Biochemist: How does a binder grip a surface where acidic and basic side chains lie among aromatic and aliphatic ones? It has to cover the greasy parts without burying charges unpartnered.

The target is a PqqD family protein from Pseudonocardiaceae: MRVRLEQPLTAEVDAEGRLMLIVPGTGASFRFEAEHTGMWIALRRHGGRLDEASRALARRWDVELSAVREDLGRWVSHLCAIGLAHLD

The starting nanobody is: EVQLLESGGGEVQPGGSLRLSCAASGFIFKVSAMSWYRQAPGKQREWVSVIDFGGSTNYAESVKGRFTISRDNAKNTLYLQMSSLRAEDTAVYYCAKVVSADIRNDDDATAYWGQGTLVTVKP

Computed backbone of the complex, before any changes:
Amino acid sequence: MRVRLEQPLTAEVDAEGRLMLIVPGTGASFRFEAEHTGMWIALRRHGGRLDEASRALARRWDVELSAVREDLGRWVSHLCAIGLAHLD
Amino acid sequence: EVQLLESGGGEVQPGGSLRLSCAASGFIFKVSAMSWYRQAPGKQREWVSVIDFGGSTNYAESVKGRFTISRDNAKNTLYLQMSSLRAEDTAVYYCAKVVSADIRNDDDATAYWGQGTLVTVKP
Repeated sequence: MRVRLEQPLTAEVDAEGRLMLIVPGTGASFRFEAEHTGMWIALRRHGGRLDEASRALARRWDVELSAVREDLGRWVSHLCAIGLAHLD
Repeated sequence: EVQLLESGGGEVQPGGSLRLSCAASGFIFKVSAMSWYRQAPGKQREWVSVIDFGGSTNYAESVKGRFTISRDNAKNTLYLQMSSLRAEDTAVYYCAKVVSADIRNDDDATAYWGQGTLVTVKP
């Protein structure tokens, strides 16, 4: 399963490490938390492939892969629900 | 499934102290930022405090110096130590795992919420 963006996004990280995603056309802006910065980077580095991003996060965070799959999957579902992404 | 359960609310005299707890399950607590919010009767829910997984904390100006947020990753528990309590602190307090927030309004967040615990500071 692969996460695809509905449109290009600007991604910024604040001084606290929190992720901000900005839709350039509308200026709509969404602030997430520092763990979502990690998730975003993993997804971008692995072409949106959930399995590869999950394995990378499990190593980075020293946590069980199954737990990462659940948490990453929940955040991806949220991105889909707010119209920023979809799954292939 | 994400579950959050607050406890420790009650009645207290002005100037008193309470410690709130939030038992968390269904997500990776140790890498998650965790927050407290509160809602006074007839008012909108407002942000109180946040702690990130690195232990960095921040507070609403109205509680700074009186409230301390903390976490115990081994117990999957979030805490709020409240001291020097005032009548305006009377509210239902909510533990939250924030997913996203509107950048224009810190109080307007999409989150997983607990059921809340009532804190009443007597006049």

Structural biologist: All structures and outcomes here are computational predictions, judged at the interface rather than measured. Numbering runs sequentially along each chain, without an antibody scheme. Initially, CDR1 lies against the target's Trp61 and the helix bearing Asp71, while CDR3 reaches its strand around Phe32. Each mutant is compared with the baseline, the best design so far.

Biochemist: In CDR1, Val31 rests on target Trp61 and Ser32 grazes target Glu35. Does V31E with S32L gain or lose affinity?

Structural biologist: It loses a great deal of predicted affinity, and no reliable pose emerges. Putting a carboxylate against the tryptophan may be costly, though either substitution could be responsible.

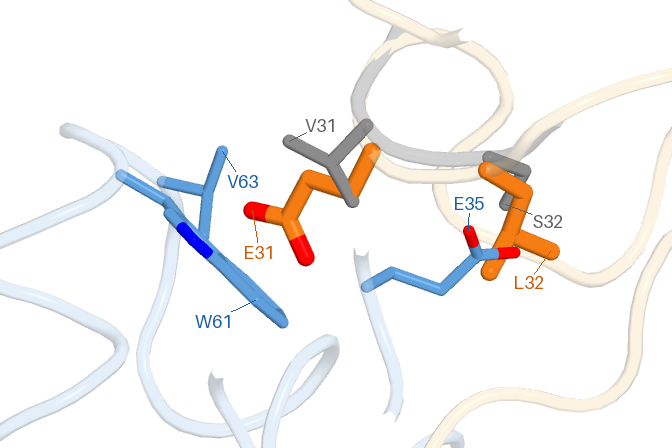
V31E and S32L overlaid on the earlier pose near target Glu35, Trp61 and Val63, with old side chains gray, new ones orange and target residues blue. Each close-up shows one of several predicted models, with close polar atoms joined by dashes; the text goes by what most predictions agree on, which may be fewer bonds.

Biochemist: In CDR3, Val99 contacts target His78 and Tyr112 lies against target Arg74. How do V99L and Y112R affect the favourability of binding?

Structural biologist: It drops sharply in the prediction, leaving the placement uncertain. The new arginine might repel the target's Arg74, so leucine can't be judged separately.

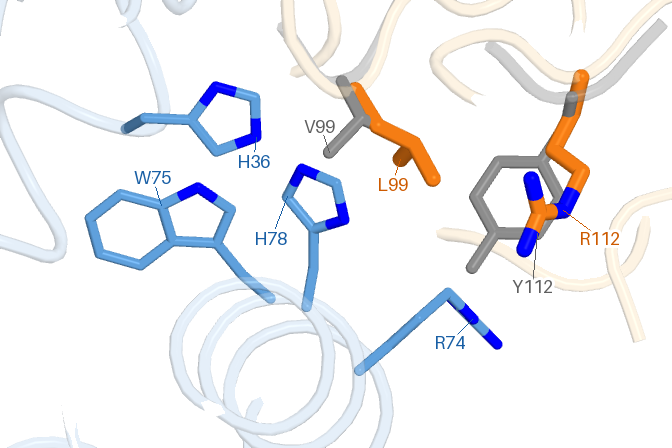
V99L and Y112R with target His36, Arg74, Trp75 and His78.

Biochemist: CDR1's Ile28 nestles among target Val63, Ala67, Val68 and Asp71, its backbone hydrogen-bonding to that aspartate. CDR3's Val98 skims target Glu33 and His36. What is expected of I28F with V98T?

Structural biologist: Binding is likely much impaired, with no dependable arrangement. A rigid ring may fit poorly where the branched isoleucine sits.

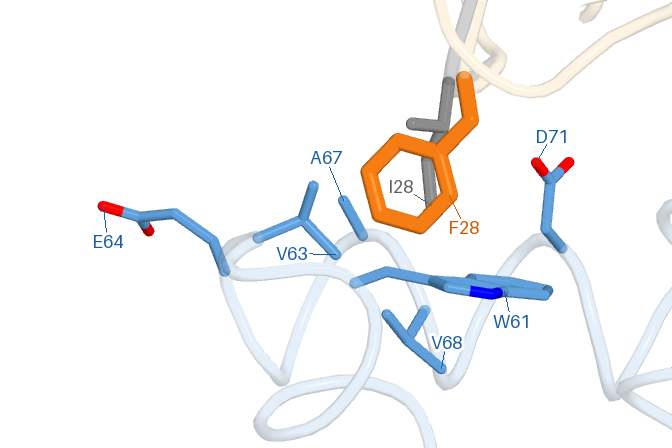
I28F with target Trp61, Val63, Ala67, Val68 and Asp71.

Biochemist: The backbone of CDR1's Gly26 hydrogen-bonds to target Arg74, and Val31 has its tryptophan contact. Would G26A with V31L make the binder better?

Structural biologist: Probably not; it looks far worse. Both contacts survive, but others shift. Binder Ala33 and Ser100 lose hydrogen bonds to target Glu35 and His78, and binder Ile103 leaves target Met20. New contacts from binder Val98 and Ser100 to target Glu33 and Arg31 apparently don't compensate.

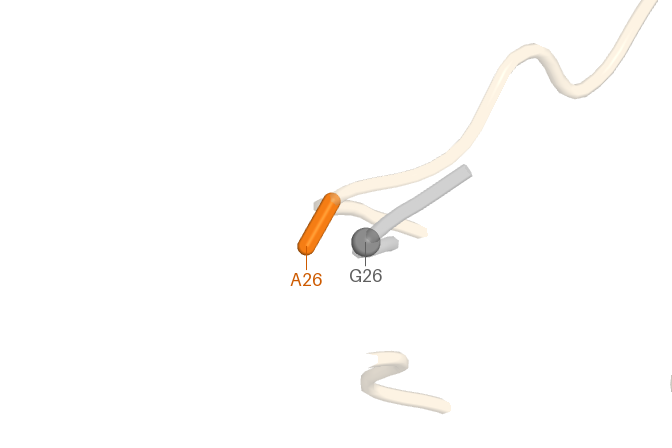
G26A, with no target residue close enough to draw.

Biochemist: CDR1's Ala33 touches target Glu33 and makes that backbone bond to Glu35; CDR3's Ile103 lies on target Met20 and Ser29. With A33Y and I103L, is binding tighter, looser or the same?

Structural biologist: Much looser, as modelled, without a credible pose. Tyrosine may be too bulky for alanine's place, although its effect isn't isolated.

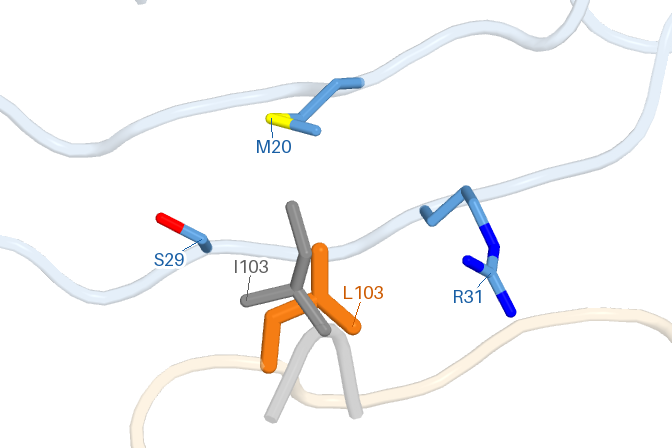
I103L with target Met20, Ser29 and Arg31.

Biochemist: How does I28M with S32D look? That changes the isoleucine by target Val63 and Val68, and the serine beside target Glu35.

Structural biologist: Very poor: predicted binding deteriorates badly, and the contacts can't be trusted. Aspartate could repel that glutamate, and flexible methionine may fill the hydrophobic patch less snugly.

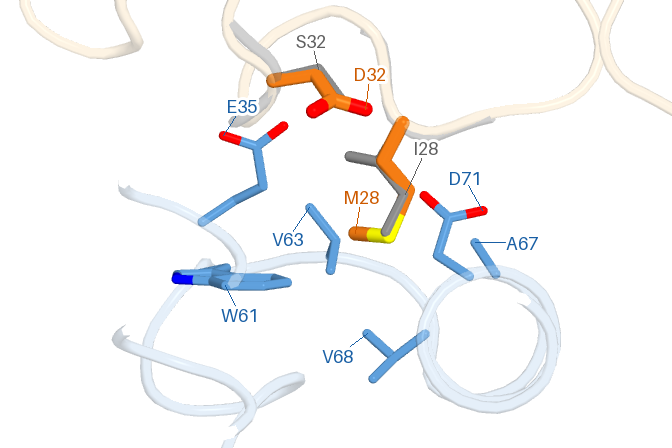
I28M and S32D overlaid on the earlier pose near target Glu35, Val63, Val68 and Asp71.

Biochemist: CDR2's Phe53 covers target Ala34 and Glu35, while binder Ile103 meets target Met20 and Ser29. Does F53S with I103A gain or lose affinity?

Structural biologist: It gains predicted affinity, and both substitutions enter the baseline. Ser53 has no persistent contact, Ala103 only brushes target Ser29 and Arg31, and binder Ile28 now reaches target Trp61. Shedding bulk may let the loops settle better, but the contacts don't fully explain the gain.

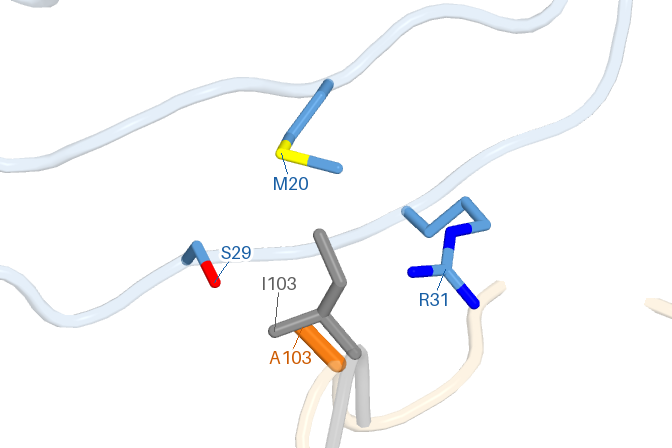
I103A with target Met20, Ser29 and Arg31.

Biochemist: Binder Tyr112 now just grazes target Arg74, and Ala33 still meets target Glu33 and Glu35. What do A33V and Y112T do to the favourability of binding?

Structural biologist: It is computed to fall steeply. Val33 keeps alanine's contacts, while Thr112 makes no lasting ones. So small a visible change doesn't account for so large a loss.

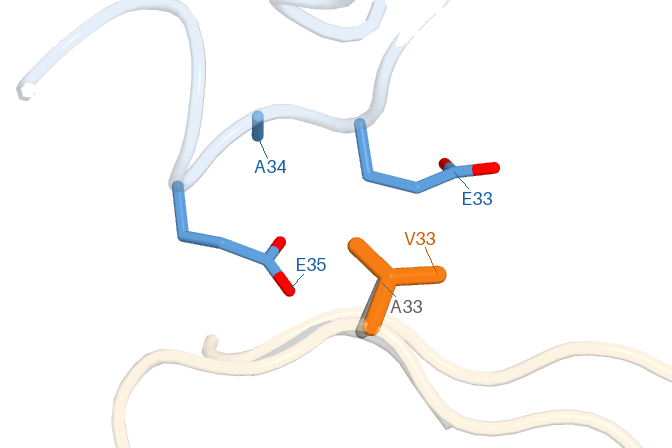
A33V with target Glu33, Ala34 and Glu35.

Biochemist: CDR1's Lys30 hydrogen-bonds to the backbone of target Trp61 and Asp62, and neighbouring Val31 leans on the tryptophan. What is expected of K30Q with V31L?

Structural biologist: Likely much weaker binding than the baseline. Gln30 merely skims target Val63; Leu31 stays on target Trp61, but binder Ile28 loses it. The missing hydrogen bonds may matter, and since both V31L mutants fare badly, so may leucine's extra bulk.

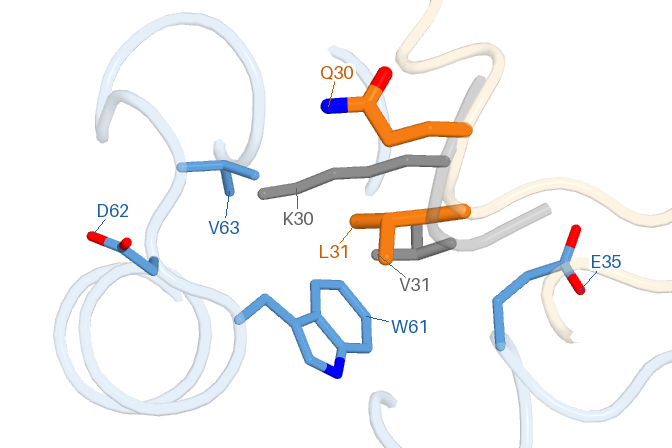
K30Q and V31L with target Glu35, Trp61, Asp62 and Val63.

Biochemist: Would I28A with S100F help? Ile28 occupies its hydrophobic patch, and CDR3's Ser100 touches target Phe32 and hydrogen-bonds to target His78.

Structural biologist: Probably not; it looks much worse, with no convincing complex. Alanine would leave the patch underfilled, and phenylalanine lacks serine's hydroxyl. Either could contribute.

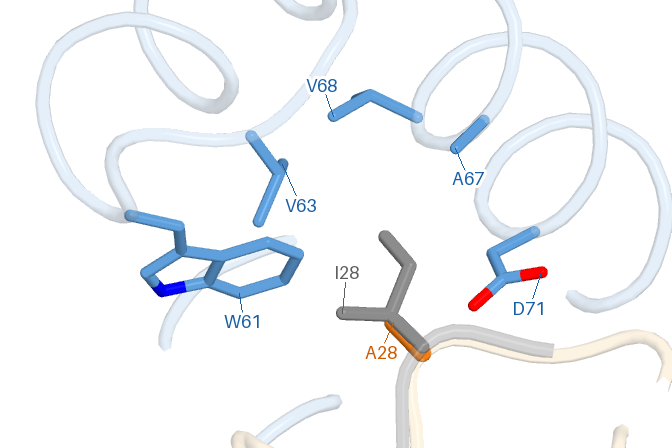
I28A overlaid on the earlier pose near target Trp61, Val63, Ala67, Val68 and Asp71.

Biochemist: CDR1's Phe27 lightly touches target Asp71 and Arg74, and Ser100 bonds to target His78. Your verdict on F27Q with S100E?

Structural biologist: Far looser in the prediction, and the pose is unresolved. Phe27 may support its own loop, while glutamate could be unwelcome near the target's Glu33 and Glu35.

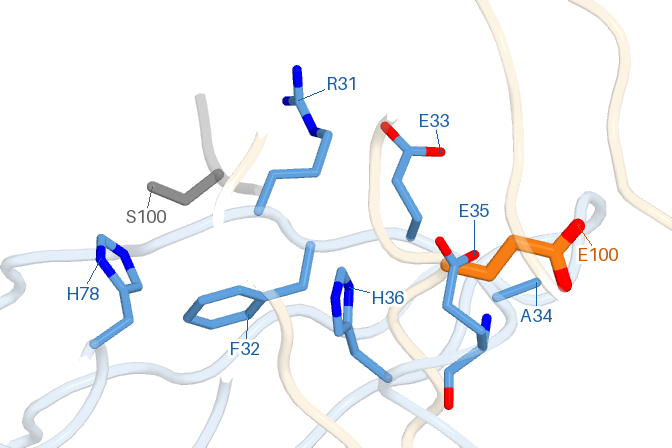
S100E overlaid on the earlier pose near target Phe32, Glu33, Glu35 and His78.

Biochemist: How about F27Y with S32Y? Both original residues make glancing contacts, Phe27 with target Asp71 and Arg74, Ser32 with target Glu35.

Structural biologist: Poor: modelled binding deteriorates greatly, with no clear docking. Light contact needn't mean spare room, and either tyrosine might distort CDR1.

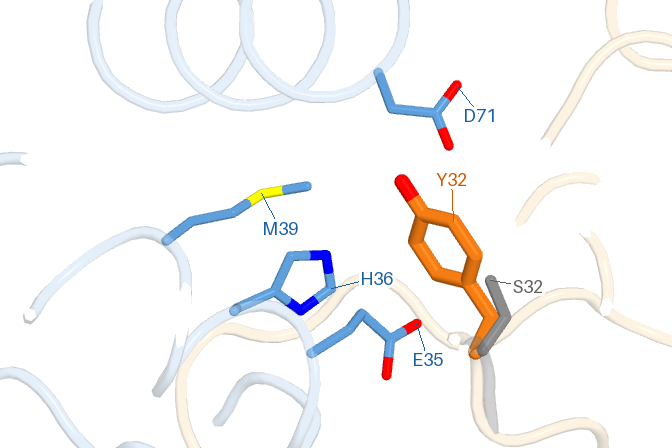
S32Y overlaid on the earlier pose near target Glu35, His36, Met39 and Asp71.

Biochemist: I28N with S100M replaces the isoleucine by target Val68 and the serine bonded to target His78. Is affinity gained or lost?

Structural biologist: A large loss is predicted, and no trustworthy pose remains. A polar amide probably suits the greasy patch badly, and methionine can't reproduce serine's hydroxyl bond.

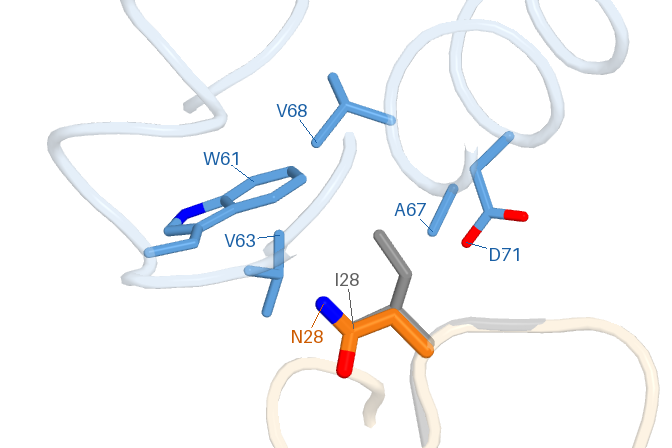
I28N overlaid on the earlier pose near target Trp61, Val63, Ala67, Val68 and Asp71.

Biochemist: Binder Ser32 and Val98 sit at the fringe of target Glu35, Glu33 and His36. How does favourability respond to S32R with V98K?

Structural biologist: Computed favourability plunges, and the binder finds no definite position. Positive charges sound suitable beside glutamates, but these long side chains may not fit, or may repel each other.

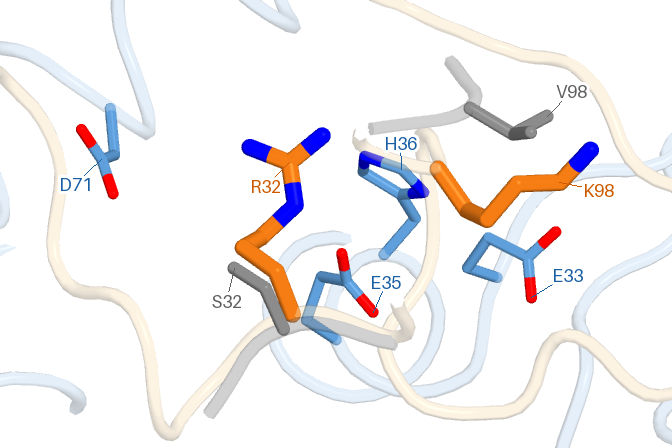
S32R and V98K overlaid on the earlier pose near target Glu33, Glu35, His36 and Asp71.

Biochemist: In CDR3, Val99 touches target His78, and Ala101 pairs backbone to backbone with target Arg31. What is expected of V99Y with A101I?

Structural biologist: Likely improved binding, and both join the baseline. Tyr99 contacts target Phe32, His36, Trp75 and His78, hydrogen-bonds to the backbone of target Arg74, and pairs its own backbone with target Glu33's. Ile101 lies against target Arg18 and Glu33, with a backbone bond to the latter.

Binder Val31 gains contact with target Glu35, and binder Asp52 forms a salt bridge with target Arg18, though it also nears the like-charged Glu33. Binder Ala33 loses its hydrogen bond, and Ser100 both its contacts. Filling the aromatic cluster plausibly outweighs those costs, but neither substitution can take sole credit.

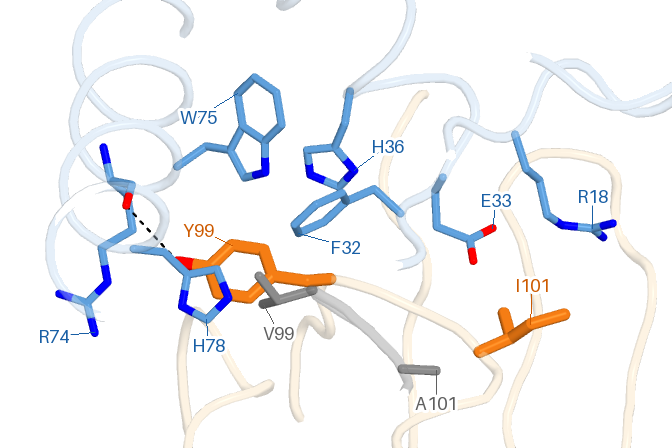
V99Y and A101I with target Arg18, Phe32, Glu33, His36, Arg74, Trp75 and His78.

Biochemist: CDR2's Gly54 has no stable contact, while CDR3's Asp102 lies against target Arg31 in a salt bridge. Would G54D with D102L be better?

Structural biologist: Probably not; it looks worse. Asp54 finds no steady partner, and Leu102 touches target Phe30 instead. Binder Ala33 and Ser100 recover their contacts, but Asp52 loses its salt bridge, Lys30 its bond to target Trp61, and Val31 its contact with target Glu35. Giving up those charge pairs may explain the decline.

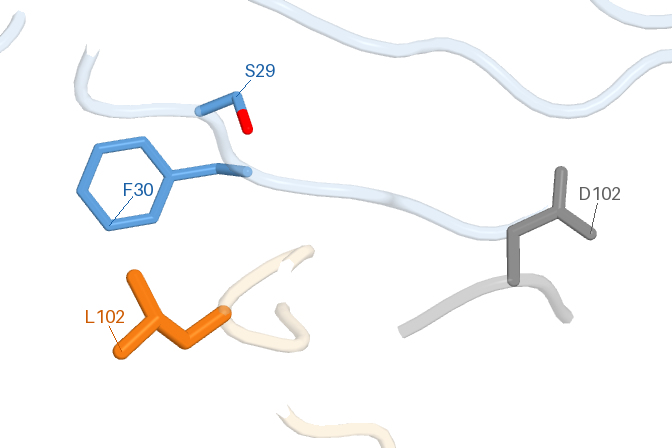
D102L near target Ser29 and Phe30, with the old binder overlaid on the new pose.

Biochemist: Which design comes out best overall?

Structural biologist: The one carrying F53S, V99Y, A101I and I103A, predicted to bind far better than the start, with a confidently modelled interface.

Its sequence is: EVQLLESGGGEVQPGGSLRLSCAASGFIFKVSAMSWYRQAPGKQREWVSVIDSGGSTNYAESVKGRFTISRDNAKNTLYLQMSSLRAEDTAVYYCAKVYSIDARNDDDATAYWGQGTLVTVKP

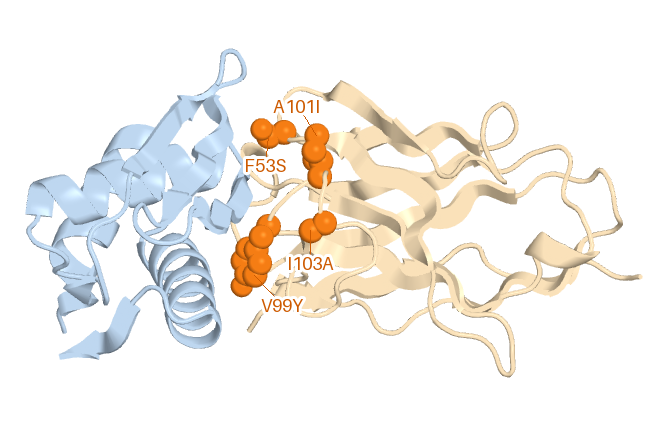
The final complex, with the target pale blue, the binder pale orange, and F53S, V99Y, A101I and I103A as orange spheres.

Biochemist: So what does this target want from a binder?

Structural biologist: The predictions favour hydrophobic anchors bordered by paired charges. In CDR1, that means isoleucine at 28 against target Trp61, Val63, Ala67 and Val68, supported by a compact Val31 and a hydrogen-bonding Lys30. In CDR3, it means tyrosine at 99 in the aromatic cluster together with isoleucine at 101, both bonding through their backbones to target Glu33. Around them, binder Lys97 pairs with target Glu35 and Asp71, and binder Asp52 and Asp102 with target Arg18 and Arg31, respectively.

They also favour small residues at binder positions 32, 33, 53 and 103. They disfavour mutants that replace Phe27, Ile28 or Tyr112, enlarge Val31 or Ser32, or sacrifice salt bridges. Because every mutant carries paired substitutions, each single-position preference remains an inference.